A nanobody against the β-sheet face of an acylphosphatase

The site on this acylphosphatase from Braconidae posed a problem of mixed chemistry. Its strands displayed a tryptophan, a methionine and a valine among acidic and basic side chains, with more charges on the adjoining loops. Covering nonpolar groups is generally favorable, whereas stripping water from charged ones has a cost, and a binder here faced both at once. All structures and outcomes described here were computed, and none rests on a binding measurement.

Target sequence: MQNNIGLDFEVFGRVQGVFFRKYTQKKAEELFIKGWCMNTKEGSVVGRLEGDKQKIEEMKEWLRVTGSPQSSIVDVKFKNEQIIDKINYPNFAIKK

Starting nanobody: EVQLVESGGGLVQAGGSLRLSCVASGITISGHYLAWYRQPPGNERDWVATIIDDVTLYADSVKGRFTVSRDNAKNTLYLQMNSLEPEDTATYYCWDFDSDIWGQGTLVTVSS

A model of the two together, with the target as the first chain:
């Protein structure tokens, strides 16, 4: 009945040096989503989202079309989306 | 054709160690977002470890016992599993985010 969803993501565009990870963390916290995000050496932001199905869909939309104020999102990939029977993270963390 | 092939599974006594390998072909995995998952018998597939760039992440249940690494020259992802427990019994899969390809899995059985 209650389903938690997990998925992995990568966001492409001007998404580093624009506080993207900080705004991602803030948005995830607003939606009670756990996980993490980090900058990659290739200029993207990657991460993991785990939370309520409906909140996860809101987060995906935010990652597609909004992001941080100074960001410019070119593409977002969501993969490995599955129902999970437990949340694997205590919070939403920025990894360095 | 892009493939990931796991190996190194088997039967081991509790407290023992195994090293799993995941060899990639058709792609170069350097810089890729890679992960190990496991599926215990009759259960959902569970996350075990992730490696991207120089960052590694581990599920709480394996932290301190398992180490994920990669050897770019051999195009191979590894999972070193130490202090194995019966609860680690599962089929272990490697997954590459970039290509969205899973391996076929390698069975690890830990006996008491």
């Amino acid at each position: 009945m209650q389903n938690n969803i997990g998925l992995d993501f990568e966001v492409f565009g001007r998404v580093q040096g624009v506080f993207f990870r900080k705004y991602t963390q803030k948005k995830a916290e607003e939606l009670f989503i756990k996980g993490w995000c980090m900058n990659t050496k290739e200029g993207s932001v990657v991460g993991r989202l785990e939370g309520d199905k409906q909140k996860i869909e809101e987060m995906k939309e935010w990652l597609r079309v909004t992001g941080s104020p100074q960001s410019s999102i070119v593409d977002v990939k969501f993969k490995n989306e599955q129902i999970i029977d437990k949340i694997n993270y205590p919070n939403f963390a920025i990894k360095k | 054709e892009v493939q990931l092939v796991e190996s190194g599974g088997g039967l081991v006594q509790a407290g023992g160690s195994l090293r799993l390998s995941c060899v990639a072909s058709g792609i170069t995995i350097s810089g890729h977002y890679l992960a190990w998952y496991r599926q215990p018998p009759g259960n959902e597939r569970d996350w075990v470890a992730t490696i991207i760039d120089d960052v590694t992440l581990y599920a709480d249940s394996v932290k301190g016992r398992f180490t994920v690494s990669r050897d770019n020259a051999k195009n191979t992802l590894y999972l070193q599993m130490n202090s194995l427990e019966p609860e680690d019994t599962a089929t272990y899969y490697c997954w590459d985010f970039d290509s969205d390809i899973w391996g076929q899995g390698t069975l690890v059985t830990v006996s008491s």

Residues are numbered sequentially along each chain, not by an antibody scheme. In the starting model, the nanobody's CDR1 placed Tyr33 against target Asp8, Trp36 and Val46. CDR2 covered the region around target Trp36, Met38 and Lys41, while CDR3 lay across target Asp8 to Glu10, Lys79 and Asn80. The framework extended the footprint toward target Gln82, Asp85 and Tyr89. This design was the current lead when the trials began.

The first trial, W95Q/F97R in CDR3, scored far below the starting design. The binder's Trp95 had rested against target Asp8, Lys79 and Asn80, and its Phe97 against target Asp8, Phe9, Glu10 and Lys79. With both rings exchanged for flexible polar chains, the nanobody could not be placed reliably. Lost aromatic packing was a likely cause, though the trial did not separate the two replacements.

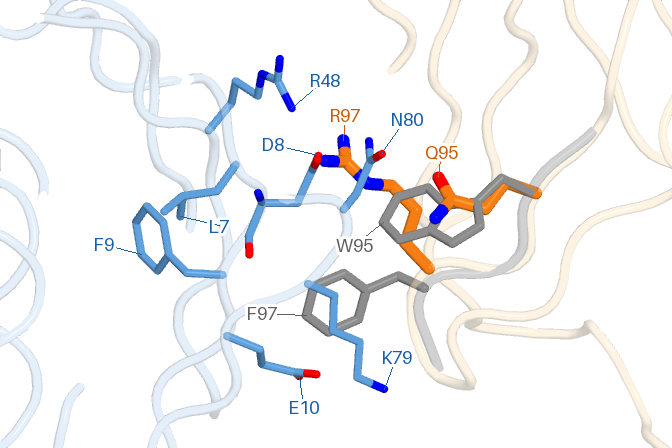
W95Q/F97R laid onto the earlier pose near target Asp8, Phe9, Glu10, Lys79 and Asn80, with old side chains gray, new ones orange and target residues blue. Here and below, any dashes link polar atoms that lie close in one sampled model; the discussion ignores those that don't recur across predictions.

With D53H in CDR2, predicted affinity increased, and the variant became the current lead. The aspartate had touched target Lys41 and hydrogen-bonded to its backbone; histidine kept the packing without the bond. The salt bridge from binder Asp54 to that lysine also disappeared, as did the contact between binder Trp95 and target Lys79. These losses did not explain the gain. A largely neutral ring may have been cheaper to desolvate than a carboxylate.

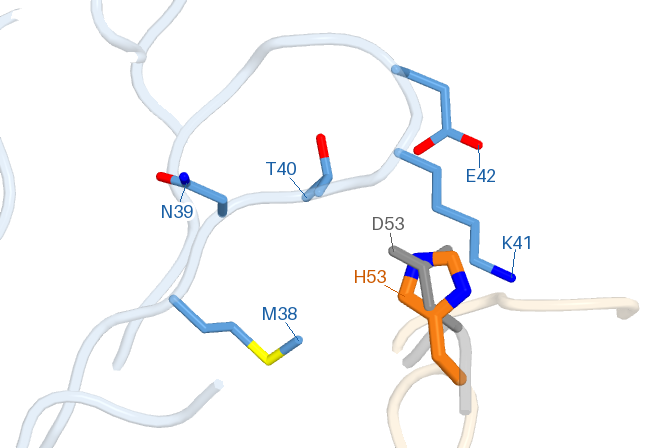
D53H beside target Thr40, Lys41 and Glu42.

W95N came out far behind the current lead in the prediction. The CDR3 indole had still been lying against target Asp8 and Asn80, and with asparagine there was no dependable model of the complex. Since this replacement came alone, it showed that the position mattered in its own right. Presumably a short amide could not stand in for a broad, flat ring, even among polar neighbors.

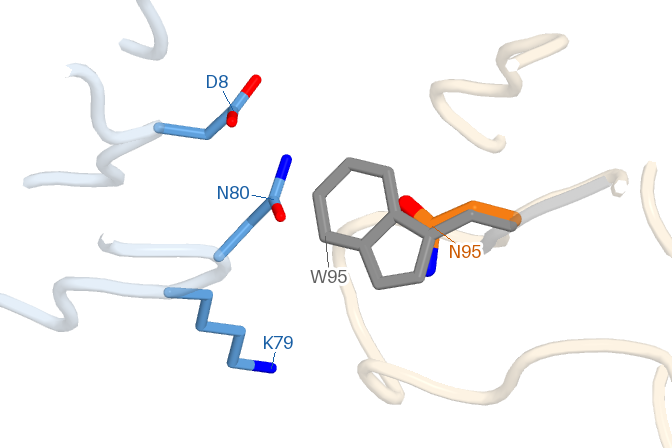
W95N superimposed on the earlier pose, with target Asp8, Lys79 and Asn80.

I52N, in CDR2, sharply decreased predicted affinity. In the current lead, binder Ile52 sat against target Trp36 and Met38, and the asparagine variant found no convincing fit. The two side chains are not very different in length, so I suspected polarity: an amide on this greasy patch would give up water and find little to hydrogen-bond with in return.

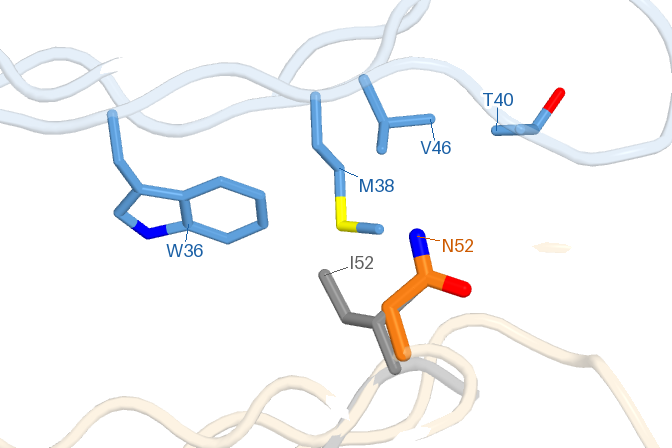
I52N near target Trp36, Met38 and Val46.

The CDR2 pair I52Y/L57F scored far below the current lead. Binder Ile52 had contacted target Trp36 and Met38, while binder Leu57 had lain against target Trp36 and Lys95. With aromatic rings at both positions, the binding arrangement became uncertain. The loop may have lacked room for the added bulk, but either replacement could have been responsible.

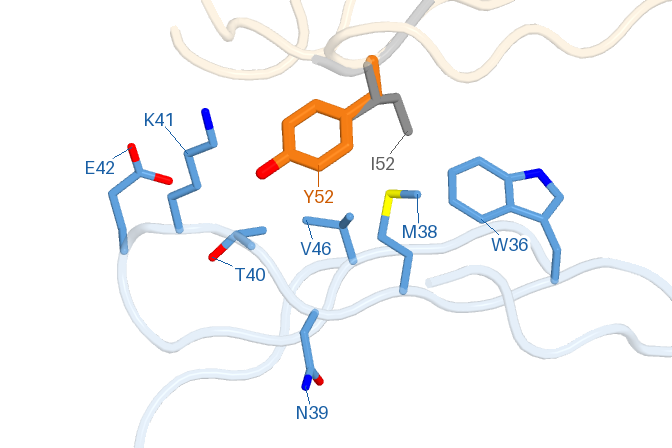
I52Y with target Trp36, Met38, Thr40 and Val46.

Y33L in CDR1 left predicted affinity about the same, and tyrosine was retained. Binder Tyr33 had hydrogen-bonded to target Asp8 and the backbone of target Gly47, while its ring met target Asp8, Trp36 and Val46. Leucine kept only the contact with the tryptophan. The tyrosine's hydrogen bonds therefore seemed to offer little net benefit, as can happen when interface bonds merely replace bonds to water.

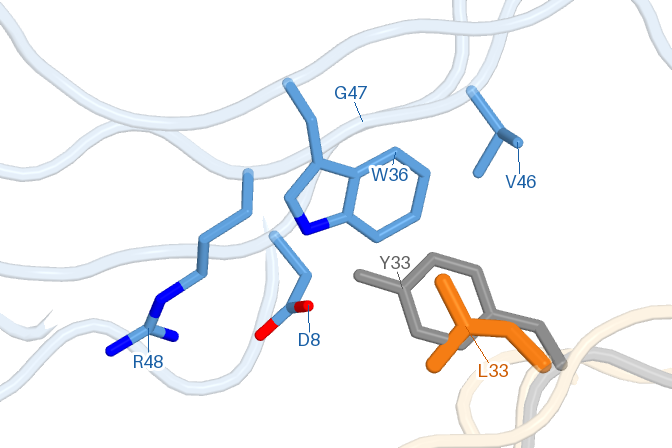
Y33L facing target Asp8, Trp36, Val46 and Gly47.

Y33G, at the same position, fell far behind in the prediction. Glycine removed the entire side chain that had reached target Asp8, Trp36, Val46 and Gly47, and no well-defined complex emerged. Read alongside leucine, this suggested that the position needed nonpolar bulk against target Trp36. The extra backbone freedom of glycine may also have loosened CDR1.

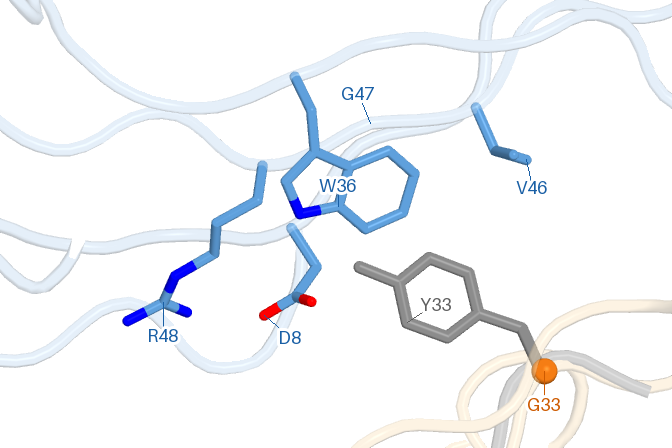
Y33G laid onto the earlier pose, near target Asp8, Trp36 and Val46.

For F97Q in CDR3, predicted affinity decreased steeply. Binder Phe97 had covered target Asp8, Phe9, Glu10 and Lys79, with its backbone hydrogen-bonded to that lysine. Glutamine could in principle have made the same backbone bond, yet the variant had no trustworthy placement. That pointed to the ring, which can lie against a strand and the methylene groups of charged residues while leaving their tips in water.

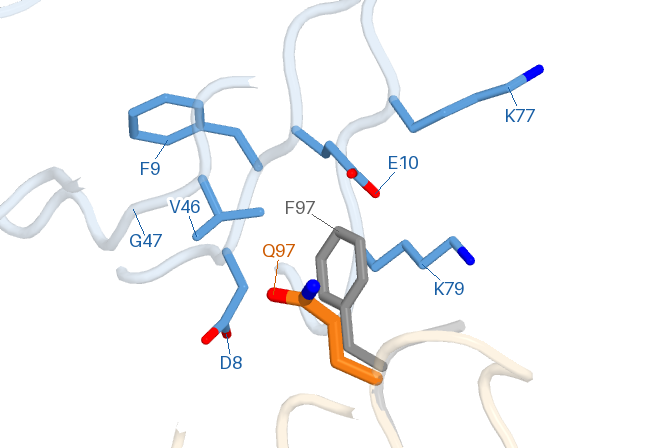
F97Q overlaid on the earlier pose, with target Asp8, Phe9, Glu10 and Lys79.

D98K, a charge reversal in CDR3, came out ahead in the prediction and joined D53H in the current lead. Binder Asp98 had held a negative charge close to target Glu10. Lysine removed that pairing and preserved the backbone hydrogen bond to target Lys79. No new salt bridge appeared, so relief of repulsion was the simplest reading.

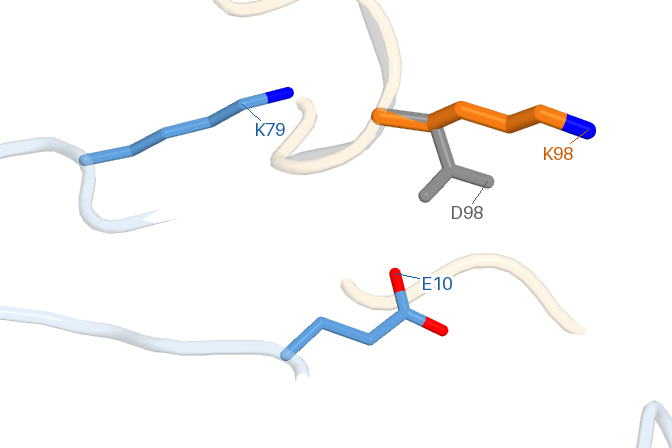
D98K next to target Glu10 and Lys79.

F97N scored far below this new lead. The phenylalanine's packing along target Asp8 to Glu10 and against target Lys79 gave way to a model too uncertain to interpret. Like glutamine, asparagine offered hydrogen-bonding groups to a polar stretch of the target, and these apparently could not make up for the missing ring.

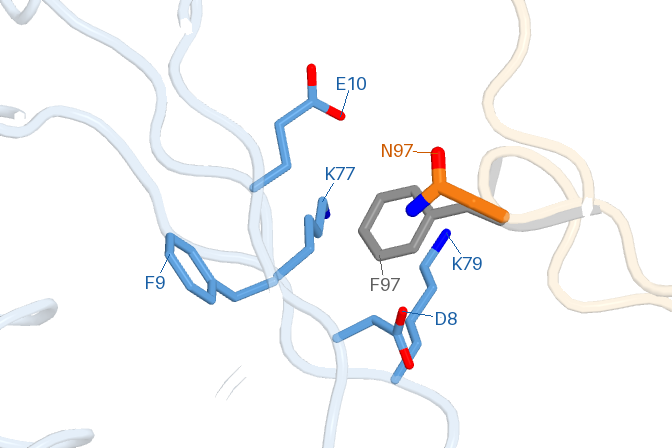
F97N placed on the earlier pose beside target Asp8, Phe9, Glu10 and Lys79.

The next trial, F97D/D100E, brought a large decrease in predicted affinity. Both original CDR3 residues had touched target Lys79, and the variant could not be positioned with confidence. Aspartate at binder position 97 would both remove the ring and bring a negative charge toward target Asp8 and Glu10. That was plausibly enough, leaving the effect of lengthening binder Asp100 unknown.

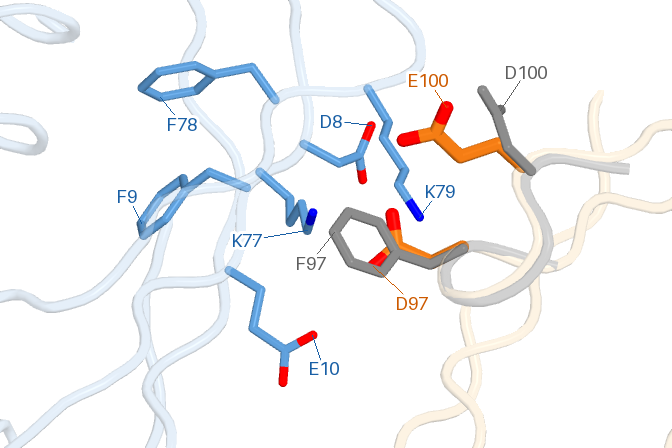
F97D/D100E laid onto the earlier pose, with target Asp8, Glu10, Lys77 and Lys79.

V55R in CDR2 put the design far behind the current lead in the prediction. Binder Val55 had made a compact nonpolar contact with target Met38, and arginine left the complex without a settled geometry. A long cationic side chain probably suited neither the methionine nor the nearby target Lys95 and Lys96, although size and charge could not be told apart.

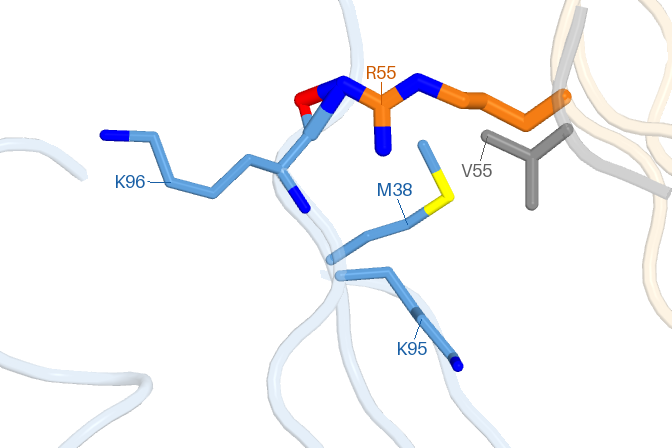
V55R near target Met38, Lys95 and Lys96.

I52V/L57M scored above the current lead, and both CDR2 replacements were carried forward. The smaller binder Val52 stayed against target Met38 but no longer reached target Trp36, while binder Met57 kept the leucine's contacts with target Trp36 and Lys95. Nearby, binder His53 gained a hydrogen bond to the backbone of target Lys41. A trimmed side chain and a more flexible one may have let the loop settle while staying nonpolar, but neither could be credited alone.

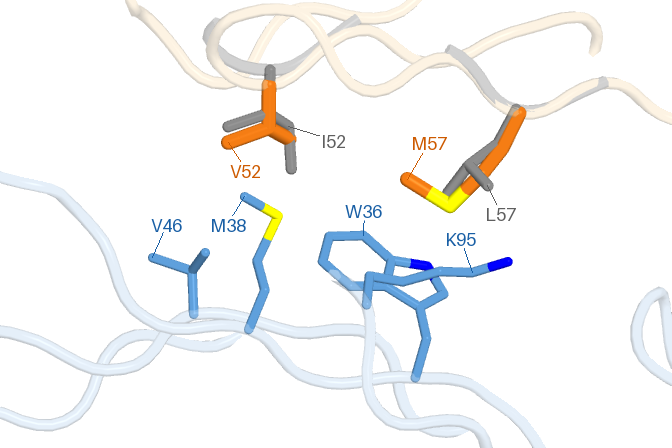
I52V/L57M with target Trp36, Met38, Val46 and Lys95.

With W95F/D100G in CDR3, predicted affinity decreased greatly. Binder Trp95 had lain on target Asp8 and Asn80, and binder Asp100 against target Lys79; the variant gave no reliable contacts to compare. Phenylalanine may have been too small to replace the indole, or glycine may have cost a contact and made the loop too mobile. Whether another aromatic residue could serve at position 95 remained open.

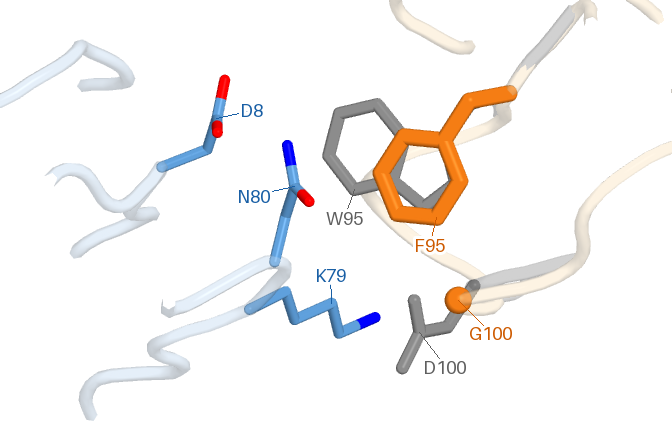
W95F/D100G superimposed on the earlier pose, near target Asp8, Lys79 and Asn80.

V55T came out about level with the current lead in the prediction, so valine stayed. Threonine, which has nearly the same branched shape, preserved the contact with target Met38 and added a hydrogen bond to the backbone of target Lys96. That bond perhaps only repaid the cost of desolvating the hydroxyl. Taken with the arginine result, it suggested that this CDR2 position accepted some polarity in a small, uncharged side chain.

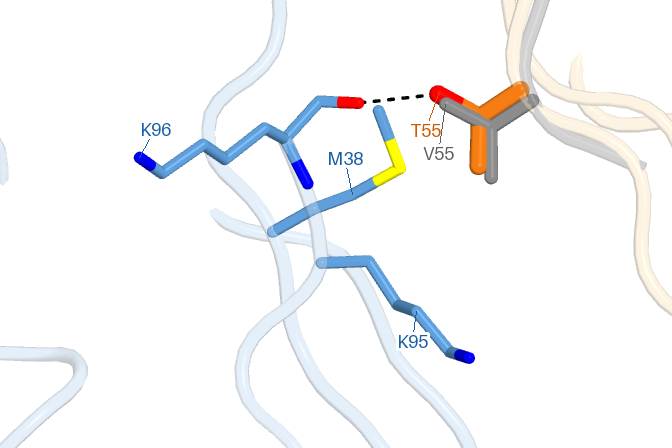
V55T beside target Met38, Lys95 and Lys96.

M57D/F97L scored far below the current lead. In CDR2, Met57 had rested on target Trp36 and Lys95, and in CDR3, Phe97 had spanned target Asp8 to Glu10 and Lys79. No credible binding mode remained. Aspartate might have paired with target Lys95, but would have been a poor cover for the tryptophan, and leucine lacked the flat face of phenylalanine. Either or both could have caused the drop.

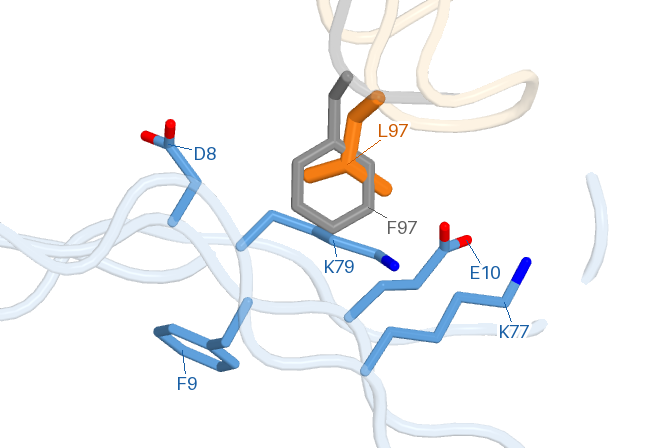
F97L with target Asp8, Phe9, Glu10 and Lys79.

F97I on its own came out far behind in the prediction. Isoleucine kept the position hydrophobic, yet where the ring had contacted target Asp8, Phe9, Glu10 and Lys79, no clear arrangement remained. Hydrophobicity alone thus appeared insufficient, perhaps because a shorter, β-branched chain could not spread over the strand as a phenyl ring did.

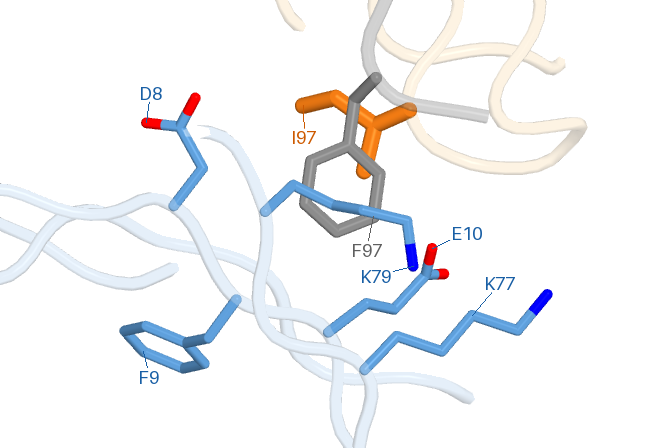
F97I near target Asp8, Phe9, Glu10 and Lys79.

Y33W/T50V, spanning CDR1 and CDR2, scored far below the current lead. Binder Tyr33 had sat against target Asp8, Trp36 and Val46, with hydrogen bonds to that aspartate and the backbone of target Gly47, whereas binder Thr50 had only grazed target Trp36. The variant's position on the target was poorly defined. Since leucine had been tolerated at position 33, an oversized indole seemed a likelier cause than lost hydrogen bonds, but a contribution from the valine could not be excluded.

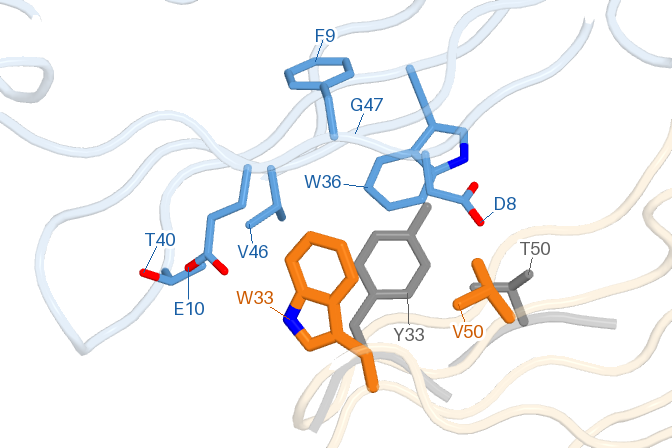
Y33W/T50V with target Asp8, Trp36, Val46 and Gly47.

F97W decreased predicted affinity by a wide margin, leaving the current lead unchanged. Here the complex could still be read: the CDR3 tryptophan touched target Asp8, Phe9, Glu10 and Lys79 and kept the backbone hydrogen bond to the lysine, just as phenylalanine had. Elsewhere, binder Tyr33 lost its bond to the backbone of target Gly47, but Y33L had given that up without penalty. The contacts did not account for so large a decrease, though the bigger ring may have strained the fit.

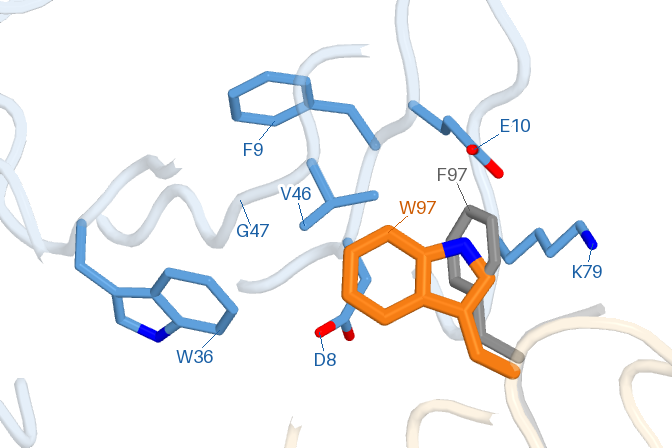
F97W near target Asp8, Phe9, Glu10, Gly47 and Lys79.

The best design overall carried I52V/D53H/L57M/D98K. It came out far ahead of the starting nanobody in the prediction, and its interface was modelled with confidence.

Final nanobody: EVQLVESGGGLVQAGGSLRLSCVASGITISGHYLAWYRQPPGNERDWVATIVHDVTMYADSVKGRFTVSRDNAKNTLYLQMNSLEPEDTATYYCWDFKSDIWGQGTLVTVSS

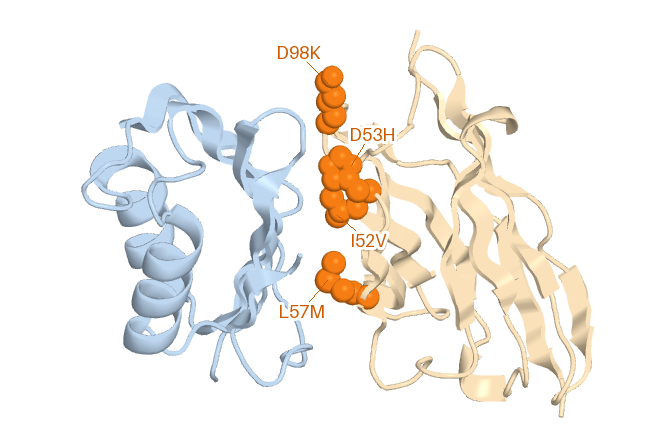
The whole final complex, with the target pale blue, the nanobody pale orange and the side chains changed by I52V/D53H/L57M/D98K as orange spheres.

For this target, the predictions favored two aromatic anchors in CDR3: Phe97 over target Asp8 to Glu10 and Lys79, and Trp95 against target Asp8 and Asn80. Position 97 appeared to need both the flatness and the size of a phenyl ring, since amides, isoleucine and tryptophan each fell far behind. In CDR1, position 33 called for moderate nonpolar bulk against target Trp36, which tyrosine and leucine supplied about equally well.

Over target Trp36 and Met38, the favored CDR2 had a compact aliphatic residue at 52, valine or threonine at 55 and a flexible nonpolar chain at 57, with Val52 and Met57 the best pairing tried. Histidine was preferred to aspartate at binder position 53 beside target Lys41, and lysine to aspartate at binder position 98 near target Glu10. The predictions argued against polar substitutes for the CDR3 rings, glycine at 33, an amide at 52 and arginine at 55, and less certainly against larger rings in CDR1 and CDR2, which were tried only in double replacements. On the whole, they rewarded well-sized nonpolar packing and the relief of a like-charge pairing more consistently than extra hydrogen bonds.